Side chains at the interface of a minibinder and holo-[acyl-carrier-protein] synthase

Let us begin with an arginine. It sits on a helix of our target, holo-[acyl-carrier-protein] synthase from Laribacter hongkongensis, and meets both a helix and a strand of our 75-residue minibinder. Around it lie more arginines, a histidine and a patch of hydrophobic side chains.

Here is the target: MIVGIGTDLAEVARFEQLLARHGQRVARRMLAAAELDEFARAADPARFLAKRFAAKEAFAKAAGTGVRAPVLLPAIAVTHDELGKPAFACSAVLHDWLTARGVQRMHVSISDERTHCLAFVVFEG

Here is the starting binder: GIEYINIGDISDDDMAFLVDMVFLMAGLAEDTDATLIFIDDEDTGSLKVILETPEKKRVALEISKDDELSMWPLN

A model of the two together, with the target as the first chain:
């Protein structure tokens, strides 16, 4: 049973401007600690942030809360399996909160084009 | 254009960062004509921001003492 869905579209140029203006403090507000080493090695840091932001906004929409405790951007990590398929890893608090609300599985798909990144999230109960 | 009310000892760089993050999280273009109201909650040590668009859509954002960002719609 689908218990939540969300989608978000993020413009890469927006993140280029944010990084140019503010540097790494942007990443610290958007990324989980587990994502920071990946970000440091990204060939295109702005696109990296745009993809992660879109995925986490879509997550927050699927949760129905928006970005609000415990659904916070750093509490949501985007991970990849051995085939490169994206998934979410949540803080223990966020995981328990989602489980209490009937969420058993989460799915994410991330696509990008030259100028934009798209994320689509499904919560399964 | 945006308007903001300086409510304390916050640097121009920190204020510019907060404004950009609020617009990003609210899904608004950088040049959106919006009003920002900054409220220093001395009881909690957090900074609260209310963003109001010309269409009267309101979004609240809170920056805790530990720099955690949260944002939610008010209407």
């Amino acid at each position: 049973m689908i218990v939540g869905i969300g989608t978000d579209l993020a413009e890469v140029a927006r993140f280029e401007q944010l990084l140019a203006r503010h540097g790494q403090r942007v990443a610290r507000r958007m990324l989980a600690a587990a994502e920071l080493d990946e970000f440091a090695r990204a060939a295109d840091p702005a696109r990296f942030l745009a993809k992660r932001f879109a995925a986490k906004e879509a997550f927050a929409k699927a949760a129905g809360t928006g970005v609000r405790a415990p659904v916070l951007l750093p509490a949501i990590a985007v991970t990849h399996d051995e085939l490169g398929k994206p998934a979410f890893a949540c803080s223990a608090v966020l995981h328990d909160w989602l489980t209490a609300r009937g969420v058993q599985r989460m799915h994410v798909s991330i696509s990008d084009e030259r100028t934009h990144c798209l994320a689509f999230v499904v919560f399964e109960g | 254009g945006i308007e903001y009310i300086n409510i304390g000892d916050i640097s121009d760089d920190d204020m510019a960062f907060l404004v950009d993050m609020v617009f990003l999280m609210a899904g608004l273009a950088e040049d959106t004509d919006a009003t920002l109201i900054f409220i220093d909650d001395e009881d909690t040590g957090s900074l609260k921001v209310i963003l109001e668009t010309p269409e009267k859509k309101r979004v609240a954002l809170e920056i805790s003492k530990d720099d955690e960002l949260s944002m939610w719609p008010l209407n």

Every structure and binding effect we discuss comes from computation, not from measurement. Each candidate is made from the best design so far, which we call the parent sequence, and is compared with it.

Candidate 1. We start with A16M+M21K, both in the binder's first helix. A16 grazes target H22, and M21 rests against target M30. The predicted change in binding is a large decrease, so the parent sequence stays. No reliable bound arrangement emerges. Burying a lysine's charge beside M30 is a plausible cause, though we cannot separate the two mutations.

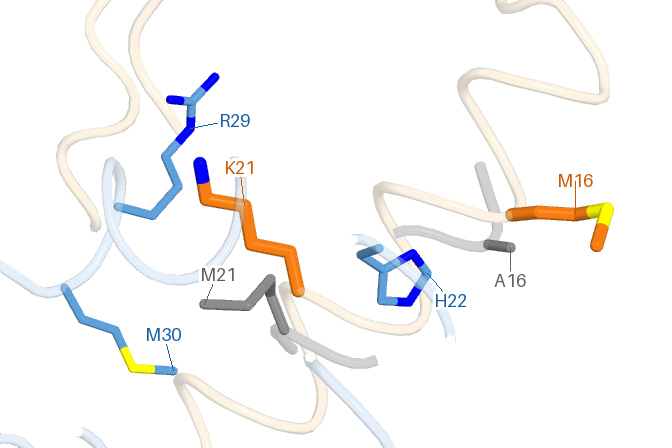
M21K and A16M are laid onto the parent's pose near target H22, R29 and M30, with old side chains gray, new ones orange and target residues blue. The close-ups each come from a single predicted structure, whose polar contacts are dashed; some don't hold up in repeat predictions, and the text doesn't count them.

Candidate 2. In V19Q+D67G, the helix residue V19 has no lasting target contact, while D67, on the binder's fifth strand, lies against target R29 and forms a salt bridge with it. This variant is predicted to be about as effective a binder as the parent sequence, and is not kept. Glycine makes a backbone hydrogen bond to R29, which may offset the lost bridge.

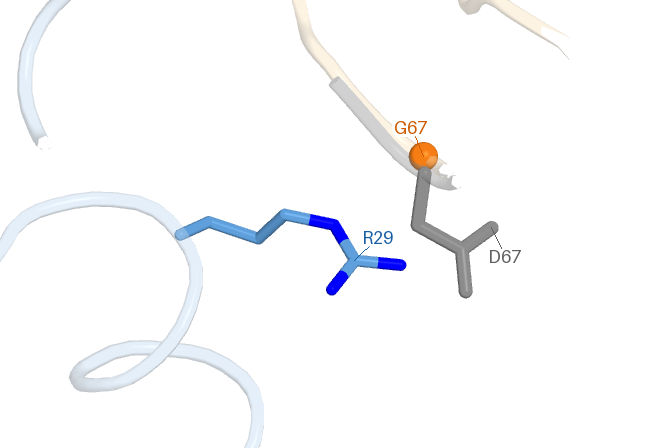
D67G is shown beside target R29.

Candidate 3. Now take D20T+M71I. Binder D20 touches target L18, hydrogen-bonds to H22 and pairs with R21, while binder M71 bonds backbone to backbone with target V67. Given these mutations, the binder is expected to bind far worse, and we drop them. The model cannot place it with confidence. Threonine probably cannot replace aspartate's charged contacts, although M71I may contribute.

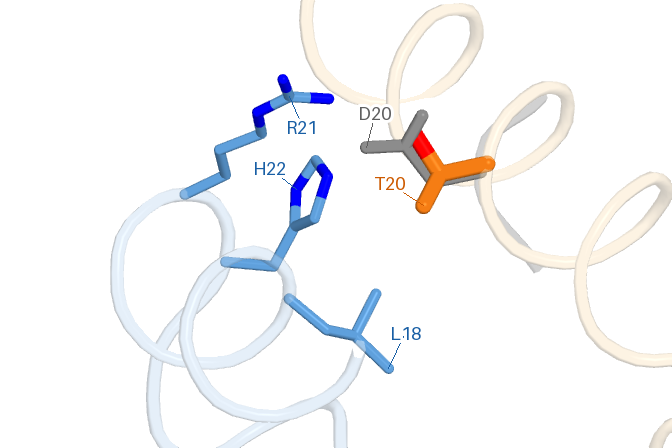
D20T is shown with target L18, R21 and H22.

Candidate 4. Y4I changes a residue on the binder's first strand that makes no steady contact with the target. When it is applied, modelled binding strengthens, and this becomes the parent sequence. Isoleucine makes no steady contact either, so the interface does not explain the gain. Perhaps its branched side chain suits the strand.

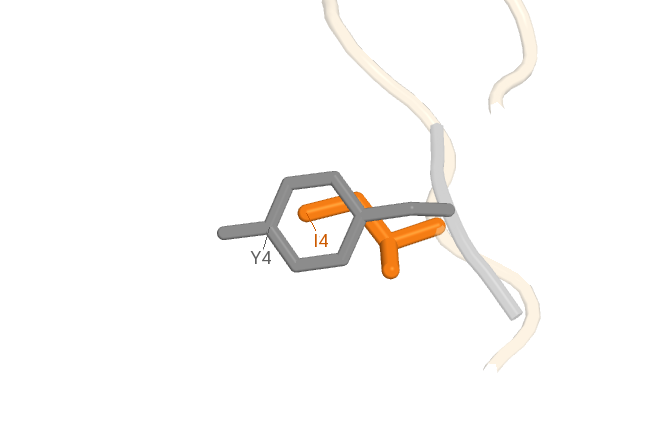
Y4I is shown with no target residue close enough to draw.

Candidate 5. D20N+W72Y alters the aspartate facing target L18, R21 and H22, and a fifth-strand tryptophan lying on target R68. The computed effect is a decrease in binding, and neither mutation is kept. Asparagine retains L18 and the hydrogen bond to H22, but tyrosine only brushes R68. Target R21 loses its salt bridges from both binder positions 20 and 30, so lost charge pairing and lost packing may each matter.

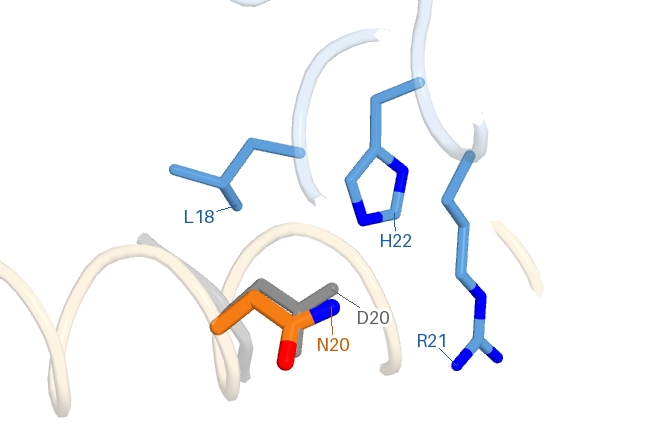
D20N appears among target L18, R21 and H22.

Candidate 6. D67E+M71F takes us to the fifth strand, where D67 pairs with target R29 and M71 bonds to the backbone of target V67. We get a predicted binder about equal to the parent sequence, which stays. Glutamate keeps the bridge and adds a backbone hydrogen bond to R29. Phenylalanine preserves the V67 bond, presumably because that bond uses no side chain.

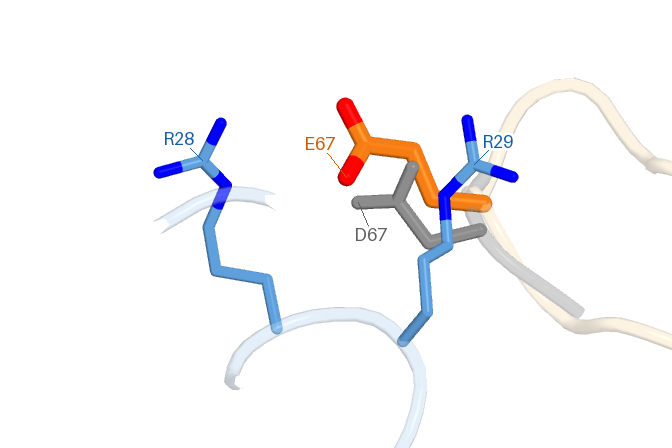
D67E appears beside target R28 and R29.

Candidate 7. Consider D14H+L28H. The helix residue D14 forms a salt bridge with target R25, and the loop residue L28 makes a backbone hydrogen bond to target R14. With both histidines, the design is expected to bind worse, so we leave them. H28 keeps its bond, but H14 hardly reaches R25. The lost bridge may be the cost, even though binder D13 now pairs with R25 and binder F23 gains a backbone bond to R14.

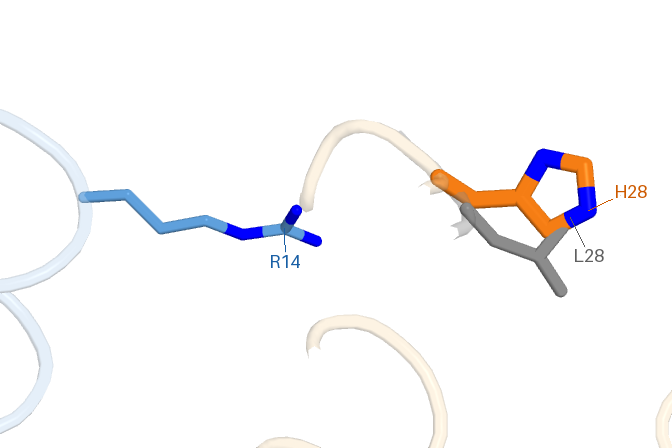
L28H is drawn next to target R14.

Candidate 8. In E30P+I63E, the loop residue E30 pairs with target R21, and I63, on the fourth strand, just brushes target R29. With these in place, binding is predicted to strengthen, and both enter the parent sequence. Proline rests on target R14, while E63 bridges to both R25 and R29. Binder D67 gains a backbone bond to R29, and W72 leaves target R68. One carboxylate serving two arginines is an attractive explanation, but proline may also steady the loop.

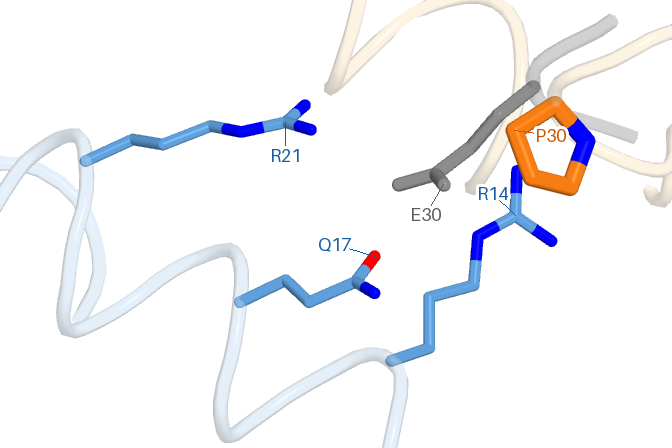
E30P is drawn with target R14, Q17 and R21.

Candidate 9. L24I+L69M replaces two leucines: L24, on the helix, sits against target R14, F15 and F53, and L69, on the fifth strand, against target R29. The predicted change is a large loss of binding, and the parent sequence stands. Isoleucine keeps those neighbors and adds target L18, but methionine loses steady contact and the binder shifts. Binder E63 loses R25, and D67 loosens its hold on R29. Shape seems to matter at one or both positions.

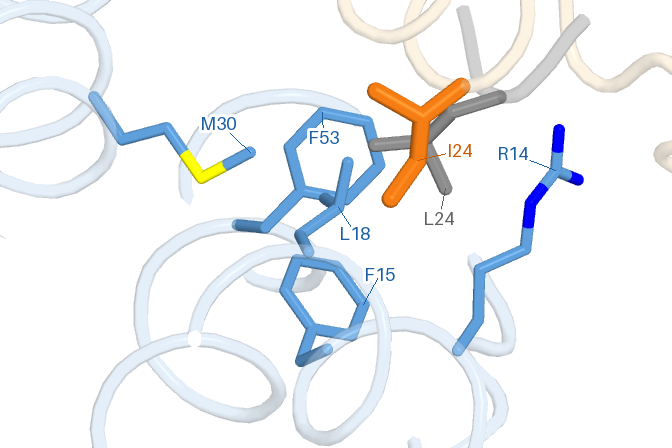
L24I is shown among target R14, F15, L18, M30 and F53.

Candidate 10. Next is D13E+F17P, in the first helix. D13 skims target R25, while F17 nestles among target H22, R25, V26 and R29. This variant is a weaker binder in the model and is set aside. E13 has no steady contact, and proline reaches only H22 and R29. The binder shifts, gaining some contacts but losing both salt bridges to R25. Proline removes a broad ring and probably distorts the helix.

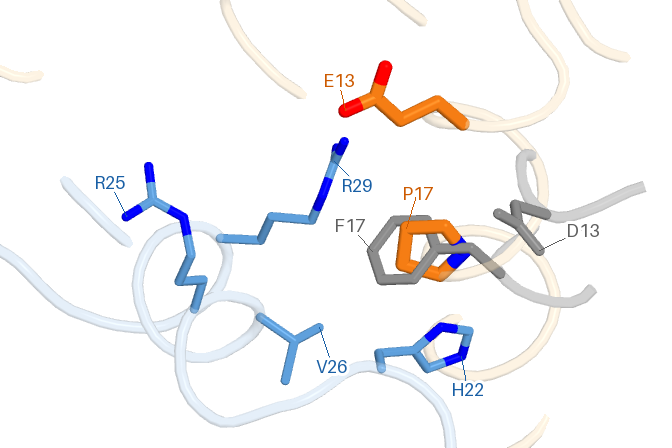
F17P and D13E are shown with target H22, R25, V26 and R29.

Candidate 11. A29S+M71F changes a loop alanine that grazes target R14, and the methionine whose backbone now bonds to target V67 and R68. Given this pair, the binder is expected to bind much as before, so we keep the parent sequence. Serine still only grazes R14. The V67 bond survives, while the R68 bond and binder S70's packing on R68 disappear, suggesting that those two contribute little.

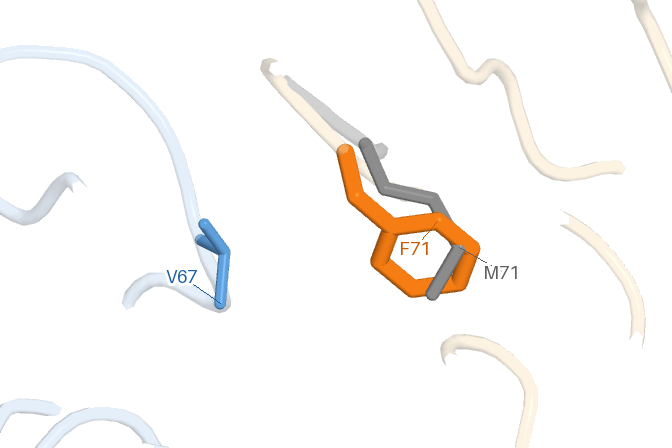
M71F appears beside target V67.

Candidate 12. In M25H+D67G, the helix residue M25 lies against target F53 and V67, and D67 holds target R29 by packing, charge and a backbone bond. When these are applied, computed binding weakens, and we discard the pair. Histidine keeps F53 and hydrogen-bonds to target E57 but loses V67, and glycine keeps only the backbone bond. Since D67G is tolerated in candidate 2, suspicion falls on a polar ring in a hydrophobic spot.

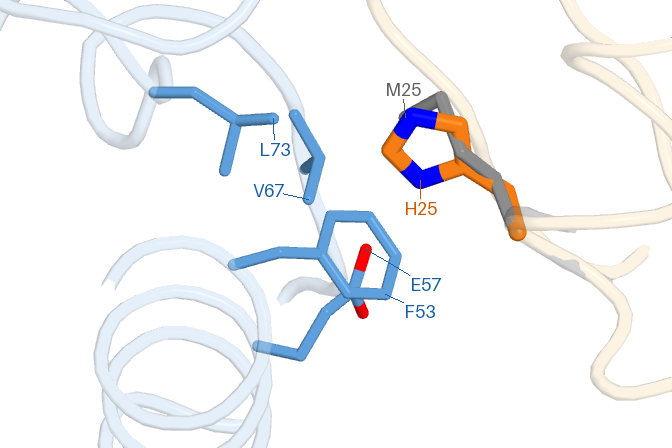
M25H appears among target F53, E57, V67 and L73.

Candidate 13. N6V+D67G changes N6, a first-strand residue with no lasting target contact, and that same aspartate on target R29. The predicted change in binding is an increase, giving us a new parent sequence. Valine makes no steady contact and glycine retains just its backbone bond, so the contacts do not explain this. Valine may favor the strand, but it is never tested alone.

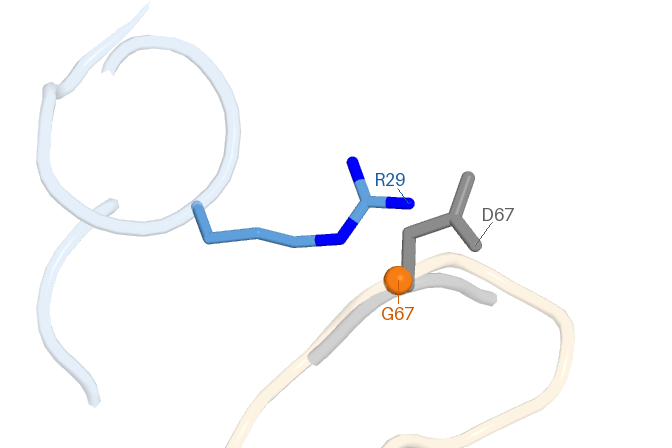
D67G is drawn next to target R29.

Candidate 14. F17E+F23D replaces two rings on the binder's helix. F17 contacts target H22, R25, V26 and R29, whereas F23 only skims target R14. The variant is predicted to be a far weaker binder and is not kept. It has no dependable bound structure. Despite the nearby arginines, a charge probably cannot replace F17's packing, and aspartate at 23 may also unsettle the helix.

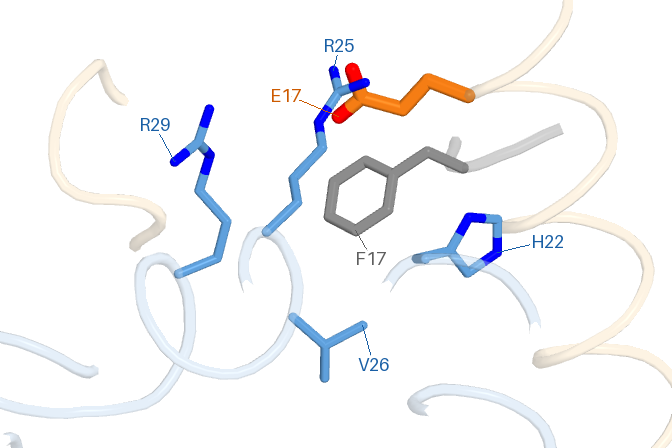
F17E is laid onto the parent's pose near target H22, R25, V26 and R29.

Candidate 15. With I7V+A29D, we alter a first-strand residue lacking steady target contact and the loop alanine that brushes target R14. The binder is expected to bind about the same, and the parent sequence stays. Valine remains out of contact, and aspartate scarcely touches R14, apparently too little for their opposite charges to help.

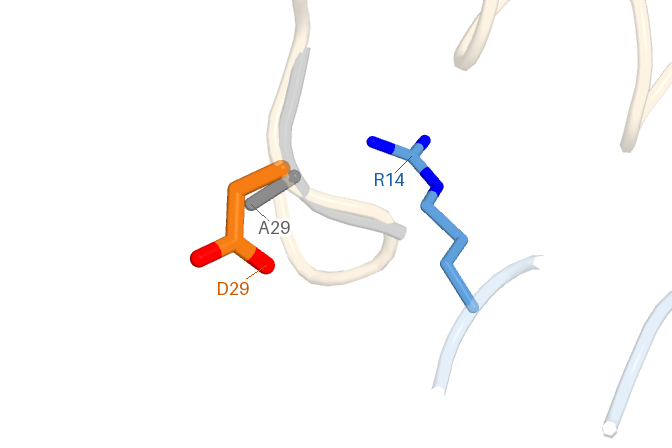
A29D is shown beside target R14.

Candidate 16. In V19Q+E68M, V19 has no lasting target contact, and E68, on the fifth strand, leans on target L72. Once these are applied, binding should strengthen according to the model, and we carry both forward. Glutamine makes no steady contact, while methionine covers target L72 and P74. As V19Q is part of a neutral pair in candidate 2, the better hydrophobic match at 68 is the likelier reason, though it is not isolated.

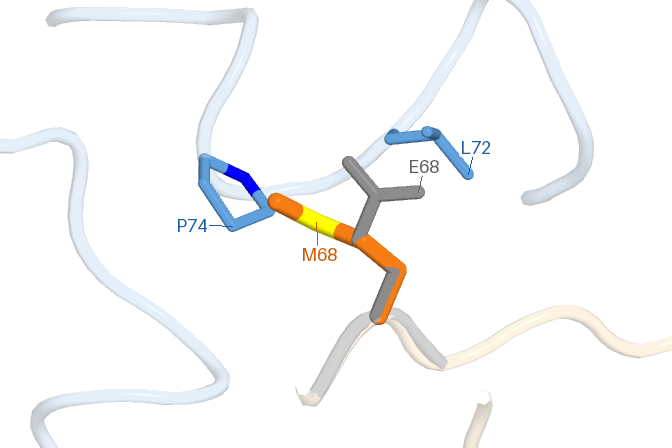
E68M is shown with target L72 and P74.

Candidate 17. D20I+E63H changes two binder acids: D20, which engages target L18, R21 and H22, and E63, which bridges target R25 and R29. The computed effect is a steep decrease in binding, so neither is adopted. We have no trustworthy pose to inspect. Losing D20's polar contacts would fit candidates 3 and 5, though E63H could add to the damage.

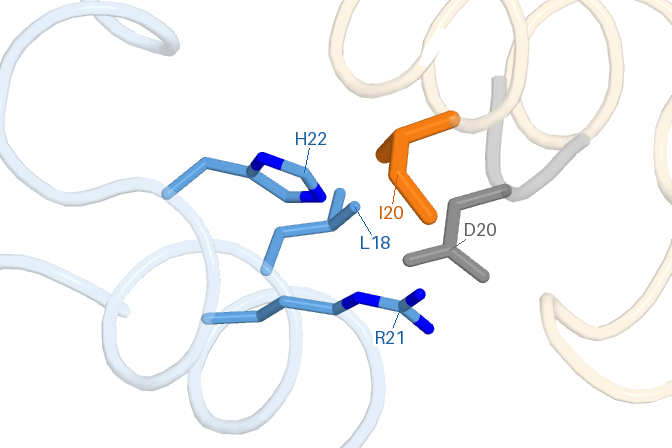
D20I is drawn among target L18, R21 and H22.

Candidate 18. A16H+E63L replaces the helix alanine grazing target H22 and the glutamate paired with target R25 and R29. As a variant of the parent sequence, it is predicted to bind about equally well, and is not kept. Histidine still only grazes H22, leucine just brushes the arginines, and binder D20 loses its packing on H22. The bridges from 63 thus look dispensable here, which cautions us against crediting them for candidate 8.

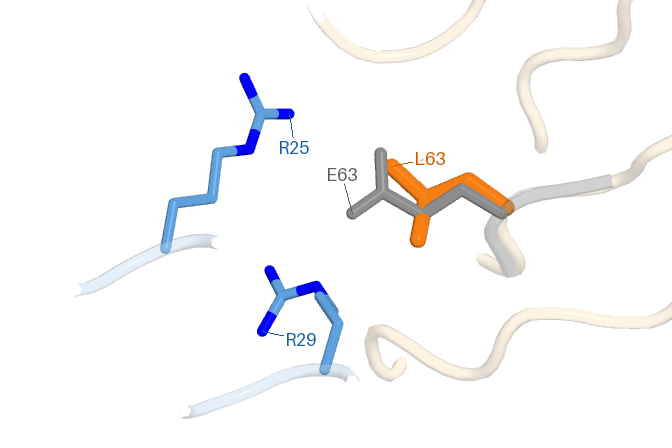
E63L is drawn beside target R25 and R29.

Our best design overall is candidate 16, carrying Y4I+N6V+V19Q+E30P+I63E+D67G+E68M. It is predicted to bind far better than the start, and its interface is modelled with confidence.

Here is its sequence: GIEIIVIGDISDDDMAFLQDMVFLMAGLAPDTDATLIFIDDEDTGSLKVILETPEKKRVALEESKDGMLSMWPLN

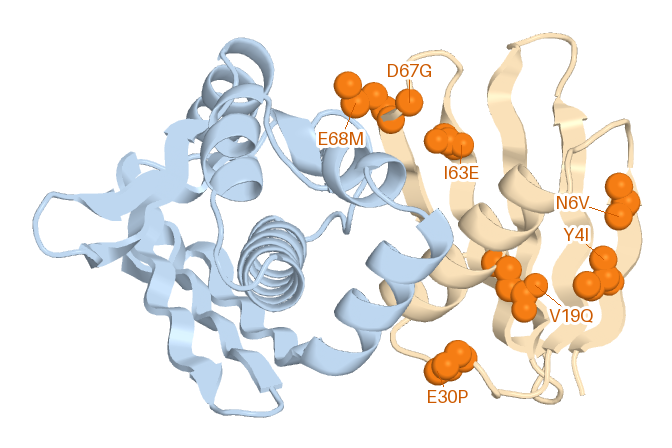
The whole final complex has the target in pale blue, the binder in pale orange and the side chains that differ from the start as orange spheres.

So what does this target want? The predictions favor a binder helix with an aromatic ring at 17, against target H22, R25, V26 and R29, and hydrophobic side chains at 21, 24 and 25, covering target F15, M30, F53 and V67. They also favor aspartates at 14 and 20, facing target R25 and R21. Every candidate that replaces D20 fares worse, although each carries a second mutation.

Along the binder's fifth strand, the predictions favor methionine at 68 against target L72 and P74, leucine at 69 on R29 and tryptophan at 72 near R68. Position 71 bonds through its backbone and accepts methionine or phenylalanine, while 67 accepts an acid or glycine. Proline at 30 and glutamate at 63 are favored as a pair, though that charge seems optional. Away from the interface, isoleucine at 4 helps, and valine at 6 may.

What the predictions discourage is charge or polarity on the helix's hydrophobic face, proline within that helix, and reshaping the leucines at 24 and 69 together. Even among so many arginines, an added acid appears to be no substitute for good packing.